# An antibody against a PqqD family protein

How does an antibody grip a surface that mixes greasy side chains with exposed backbone? Nonpolar groups ask to be buried, while backbone amides and carbonyls need hydrogen-bond partners once water leaves. That is the problem posed by this site on a PqqD family protein from an Oscillospiraceae bacterium. All the structures and effects here come from prediction rather than measurement, and real binding may differ.

The target: MKIKDTFVLSEIGGSYIVIPTGVETVDLNGMITLNETGYFMWNKMQNDITKDELIDEFLKEYNVDREVVSADIDEFVSSLKTIGAICE

The starting antibody Fv: VH: QVQLVESGGGVVQPGRSLRLSCAASGFTFSSYDMHWVRQAPGKGLEWVAVMSGDGSSSDYVDSVKGRFTISRDNSKNTLYLQMNRLRAEDTAVYYCARSQPVIDLNTGKVRFSGMDVWGQGTTVTVSS VL: DIQMTQSPSSLSASVGDRVTITCRASQGIDFLLGWYQQKPGKAPKRLIYAAAILQSGVPSRFSGSGSGTEFTLTISSVQPEDFVTYYCLQDDSYPWTFGGGTKVEIK

Numbering runs sequentially along each chain. At the outset, heavy-chain CDR-H3 pairs its backbone with target Met31 and Thr33, while the light chain lies against target Ile12, Ser15, Ile17, Ile19 and Met31. We compare each variant with the parent, the best design so far.

## 1. Heavy-chain N106R

N106R is predicted to be severely damaging. In the parent, this CDR-H3 asparagine rests against target Asn35 and hydrogen-bonds to it, backbone included. With arginine, no reliable complex emerges. A long, charged side chain probably cannot reproduce the short amide's geometry.

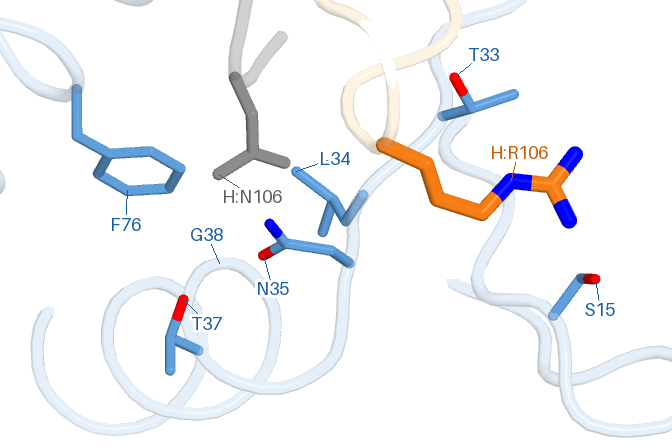
Heavy-chain N106R overlaid on the parent's pose near target Asn35, with the old side chain gray, the new one orange and target residues blue. Here and below, any dashes link polar atoms that lie close in one sampled model; only those that persist from model to model count as bonds in the text.

## 2. Heavy-chain L105F + light-chain F31T

This pair is predicted to be very damaging. Heavy-chain Leu105 sits among target Ile32, Leu34, Trp42, Phe76, Ser79 and Leu80, while light-chain Phe31 covers target Ser15 and Ile17. One side chain grows, the other shrinks, and the pose becomes uncertain. Either could be responsible.

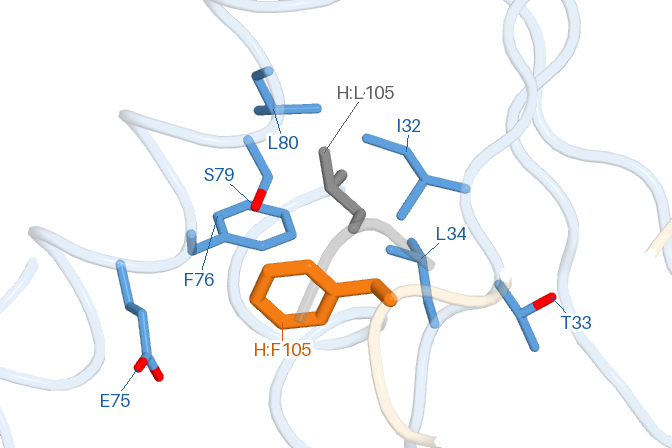
Heavy-chain L105F with target Ile32, Leu34, Phe76, Ser79 and Leu80.

## 3. Heavy-chain L105W + N106T

For L105W + N106T, the prediction is heavy damage. We cannot place the variant with confidence. Tryptophan may crowd the leucine's pocket, and threonine may fall short of target Asn35.

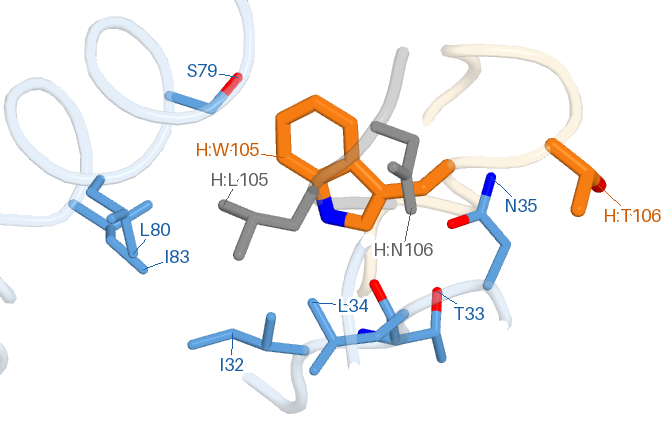
Heavy-chain L105W + N106T overlaid on the parent's pose near target Leu34, Asn35 and Leu80.

## 4. Heavy-chain Y32F + light-chain F31Y

Together these are predicted to be strongly damaging. Heavy-chain Tyr32, in CDR-H1, only grazes target Asn29 and loses its hydroxyl. Light-chain Phe31 gains one beside target Ile17, where burying it could be costly. Without a dependable pose, we cannot tell which matters.

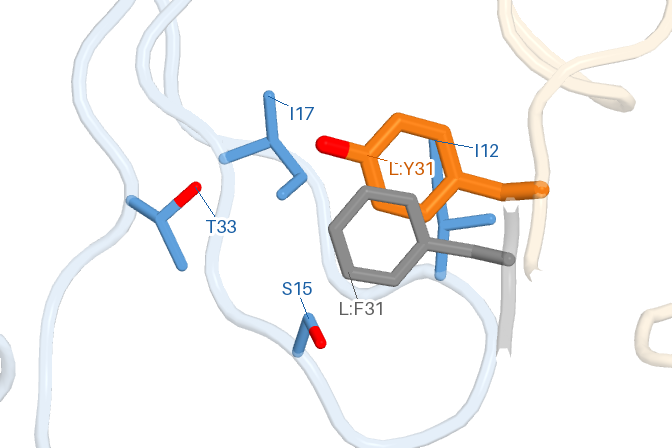
Light-chain F31Y with target Ile12, Ser15, Ile17 and Thr33.

## 5. Light-chain I53Q

I53Q is predicted to be damaging. The CDR-L2 isoleucine lies against target Ile12 and Ile19, and glutamine leaves the docking unresolved. An amide seems a poor partner for this hydrocarbon patch.

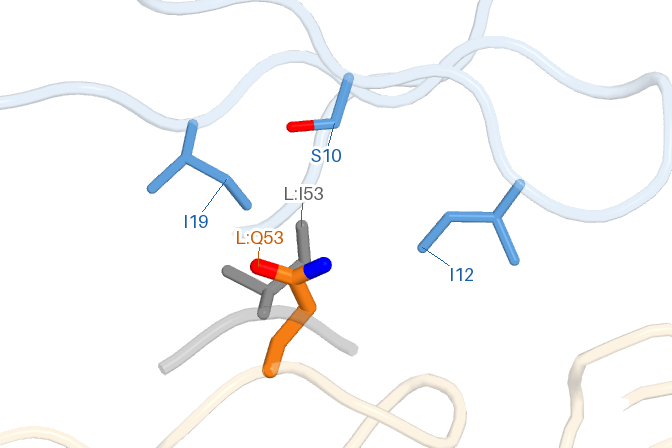
Light-chain I53Q with target Ser10, Ile12 and Ile19.

## 6. Heavy-chain L105I + light-chain Y49V

This combination is expected to be damaging, with no trustworthy pose. Isoleucine moves the leucine's branch closer to the backbone. Valine removes the ring that light-chain Tyr49, a framework residue, lays on target Ile19 and Met31. Both stay nonpolar, so shape may be the trouble.

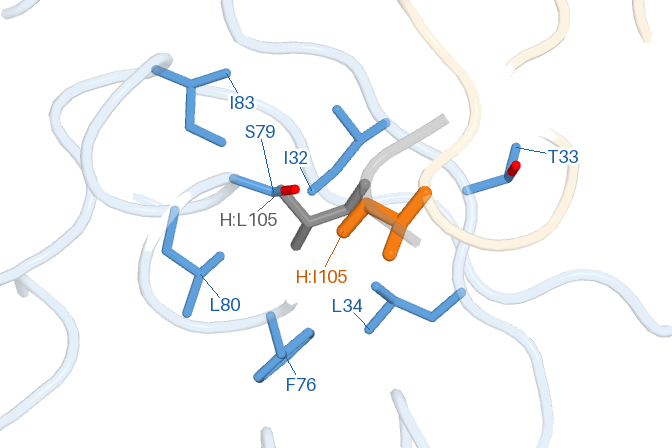
Heavy-chain L105I with target Ile32, Leu34, Phe76 and Leu80.

## 7. Heavy-chain P101N

P101N is predicted to be damaging too. The proline contacts target Gly30 and makes a backbone hydrogen bond with target Met31. Asparagine gives no settled arrangement, perhaps because the proline ring holds CDR-H3 in shape for pairing.

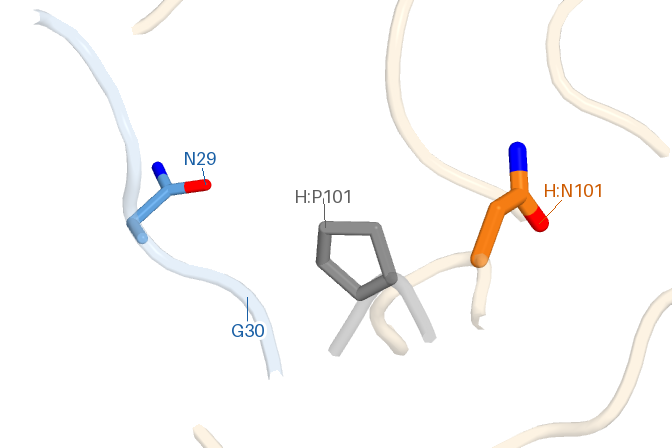
Heavy-chain P101N overlaid on the parent's pose beside target Asn29 and Gly30.

## 8. Heavy-chain D104N + light-chain Y49R

Here the modelled effect is damaging, and the pose is doubtful. Heavy-chain Asp104, which just brushes target Thr33, loses its charge. Arginine meanwhile brings a charge to the nonpolar target Ile19 and Met31, a plausible but unproven cause.

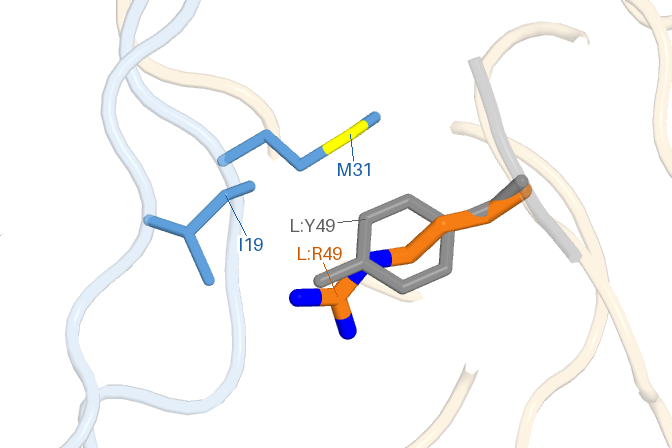
Light-chain Y49R with target Ile19 and Met31.

## 9. Heavy-chain K109I + light-chain D30R

K109I + D30R is predicted to be advantageous, and it becomes the parent. Neither position, in CDR-H3 and CDR-L1 respectively, touches the target consistently before or after. Heavy-chain Leu105 even loses contact with target Trp42. The contacts do not explain this gain.

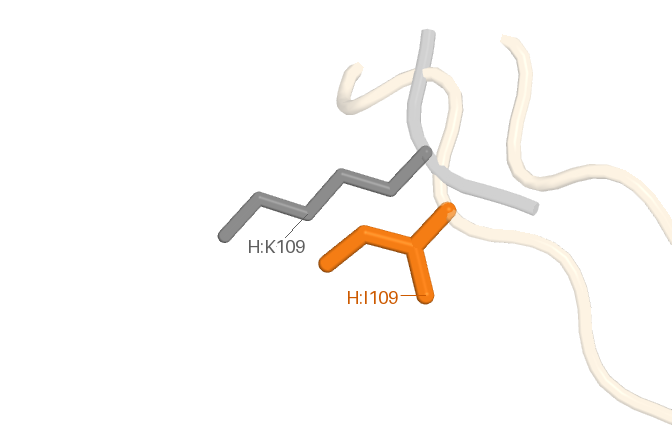
Heavy-chain K109I, with no target residue near enough to draw.

## 10. Heavy-chain L105F

On its own, L105F is predicted to be severely damaging. The parent's leucine nestles among target Ile32, Leu34, Phe76, Ser79 and now Ile83, and its backbone hydrogen-bonds to target Thr33 and Ser79. Phenylalanine yields no convincing complex. Being hydrophobic is evidently not enough, and the rigid ring probably fits poorly.

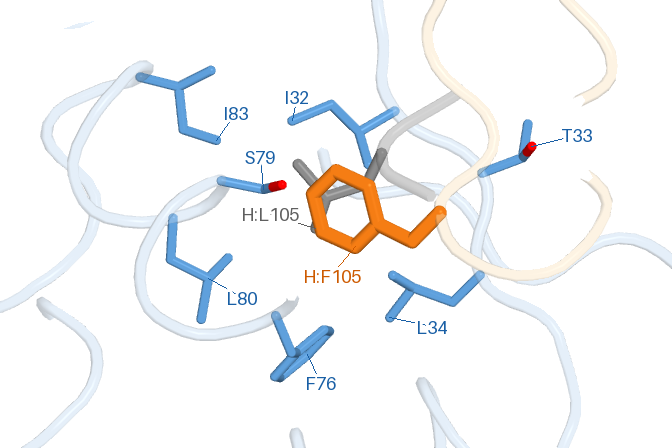
Heavy-chain L105F with target Ile32, Leu34, Phe76, Ser79 and Ile83.

## 11. Heavy-chain Y32N + I109K

The prediction for Y32N + I109K is advantageous, so we carry both forward. In this parent, heavy-chain Tyr32 hydrogen-bonds to target Asn29, whereas asparagine makes no lasting contact. Heavy-chain position 109 returns to lysine, still without a steady partner. That hydrogen bond looks dispensable, but the source of the benefit is unclear.

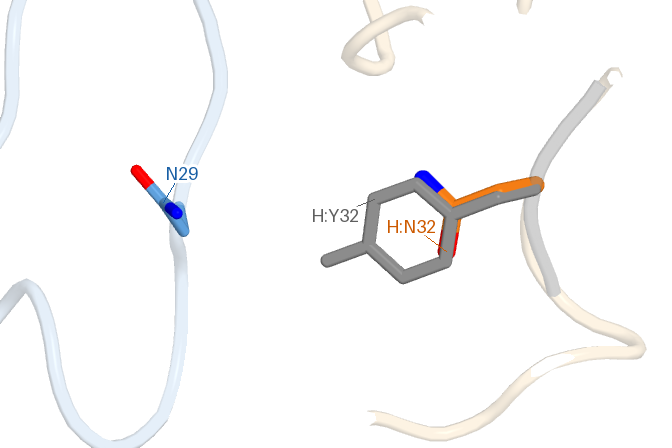
Heavy-chain Y32N with target Asn29.

## 12. Heavy-chain D104Y

D104Y is predicted to be damaging. Yet tyrosine packs against target Thr33, which aspartate only skims. Heavy-chain Ile103 also gains contact with target Ile32, and light-chain Ala50 with target Met31. More contact need not mean a better design, and these contacts leave the loss unexplained.

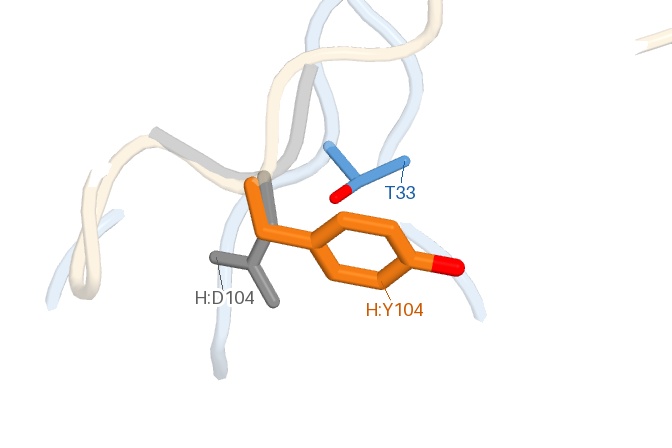
Heavy-chain D104Y with target Thr33.

## 13. Heavy-chain L105R + D116E

These mutations are expected to be highly damaging, and no firm pose survives. Heavy-chain Asp116, marginally touching target Asn29, merely lengthens. Arginine puts a charge in the leucine's nonpolar pocket, making it the likelier culprit, though we cannot separate them.

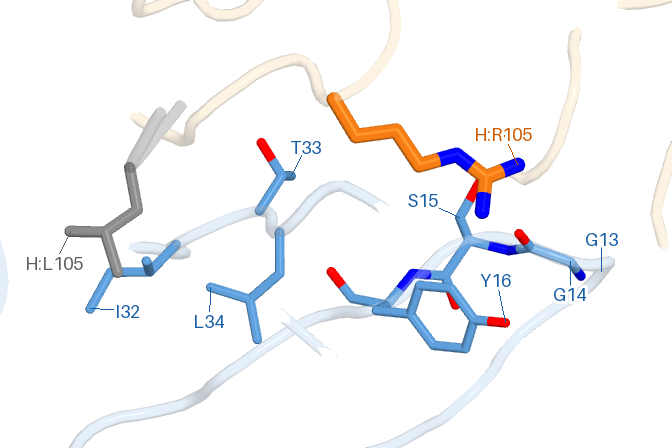
Heavy-chain L105R overlaid on the parent's pose near target Ser15, Ile32, Thr33 and Leu34.

## 14. Heavy-chain L105N + S113N

L105N + S113N is predicted to be badly damaging, with the placement left uncertain. Asparagine is close to leucine in size, but its amide would meet mostly hydrocarbon in the pocket. Enlarging heavy-chain Ser113, at the fringe of target Met31, may also contribute.

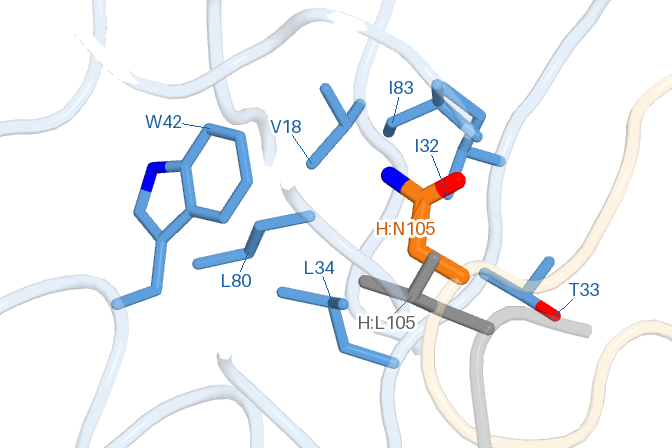
Heavy-chain L105N overlaid on the parent's pose near target Ile32, Leu34, Leu80 and Ile83.

## 15. Light-chain F31N + Y49F

The predicted effect of this pair is very damaging. Light-chain Phe31, now covering target Ile12, Ser15 and Ile17, gives way to a small amide. Light-chain Tyr49 keeps its ring but loses its hydroxyl. No credible pose remains, and lost nonpolar cover is a reasonable guess at why.

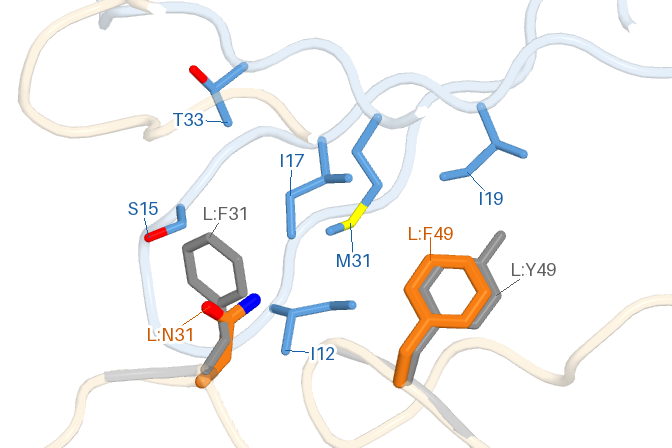
Light-chain F31N + Y49F overlaid on the parent's pose near target Ile12, Ile17, Ile19 and Met31.

## 16. Light-chain L32F

L32F is predicted to be advantageous and joins the parent. Neither side chain at this CDR-L1 position stays in touch with the target, but light-chain Ala50 regains its packing against target Met31. The larger ring may act indirectly, by supporting neighbouring loops.

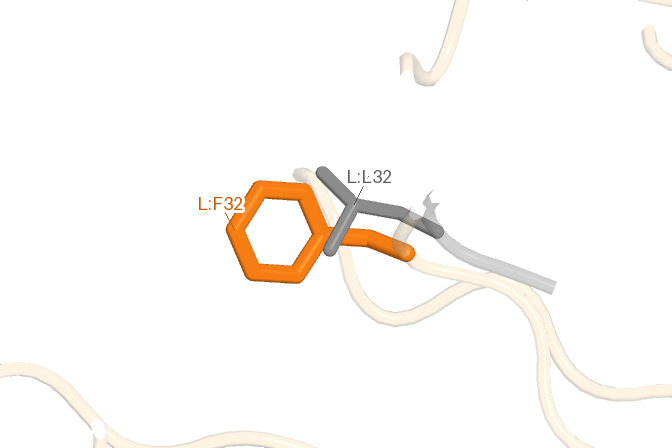
Light-chain L32F, with no target residue near enough to draw.

## 17. Light-chain Y49M

Y49M is predicted to be severely damaging. Methionine only grazes target Ile19 and Met31, where tyrosine packs against both. Heavy-chain Leu105 also trades target Ile83 for Trp42 and Leu80. A flexible chain apparently cannot replace the broad aromatic face.

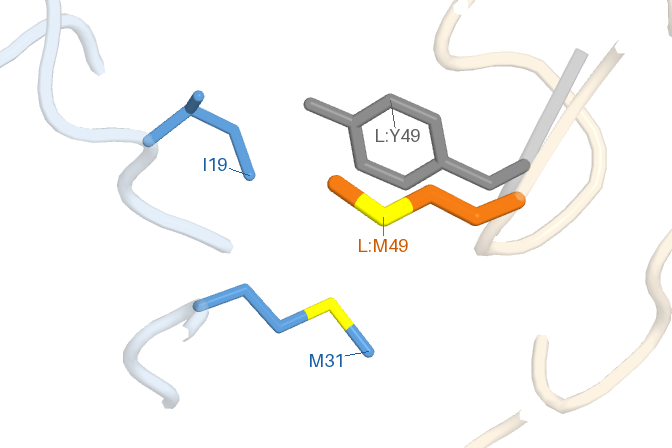
Light-chain Y49M with target Ile19 and Met31.

## 18. Heavy-chain V102I + L105I

Modelling finds V102I + L105I damaging. Heavy-chain Ile102 keeps valine's contact with target Met31. Heavy-chain Ile105 preserves the backbone hydrogen bonds and most of the packing, reaching target Leu80 instead of Ile83. A subtle mismatch of shape at either position is possible, but the contacts offer no clear answer.

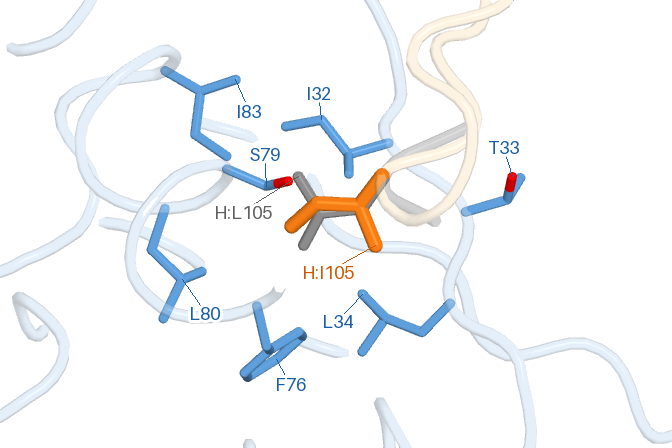
Heavy-chain L105I with target Ile32, Leu34, Phe76, Leu80 and Ile83.

## What this target wants

The best design is variant 16, carrying heavy-chain Y32N and light-chain D30R + L32F. It is predicted to be far better than the start, with moderate confidence in its interface.

Its sequence: VH: QVQLVESGGGVVQPGRSLRLSCAASGFTFSSNDMHWVRQAPGKGLEWVAVMSGDGSSSDYVDSVKGRFTISRDNSKNTLYLQMNRLRAEDTAVYYCARSQPVIDLNTGKVRFSGMDVWGQGTTVTVSS VL: DIQMTQSPSSLSASVGDRVTITCRASQGIRFFLGWYQQKPGKAPKRLIYAAAILQSGVPSRFSGSGSGTEFTLTISSVQPEDFVTYYCLQDDSYPWTFGGGTKVEIK

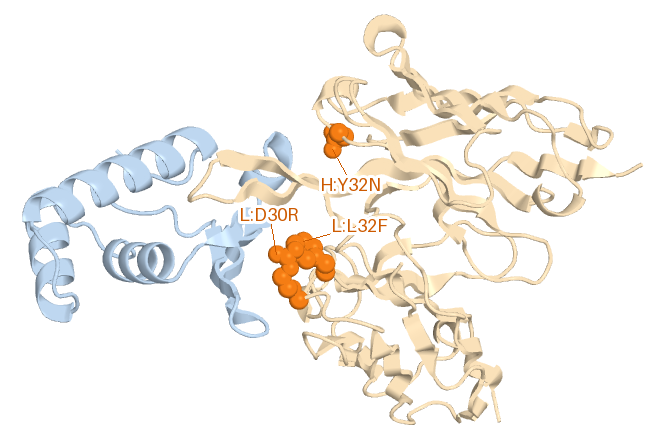
The final complex, with the target pale blue, the antibody pale orange and side chains that differ from the start as orange spheres.

The predictions favor a CDR-H3 whose backbone pairs with target Met31 and Thr33 through heavy-chain Pro101, Ile103 and Leu105. Heavy-chain Gln100 and Val102 add contacts along target Asn29 to Met31. At heavy-chain 105 they favor leucine, filling the pocket between target strand and helix, and at 106 a short amide facing target Asn35.

On the light chain, they favor the rings of Phe31 and Tyr49 and the compact nonpolar Ala50 and Ile53, covering target Ile12, Ile17, Ile19 and Met31.

They argue against an aromatic ring in the leucine pocket, charged or polar replacements on the nonpolar patches, and bulk added at heavy-chain 104, although several of these lessons rest on paired mutations. Every predicted gain comes from positions that end up without steady target contact, so the advice is to preserve the contacting core and explore around it.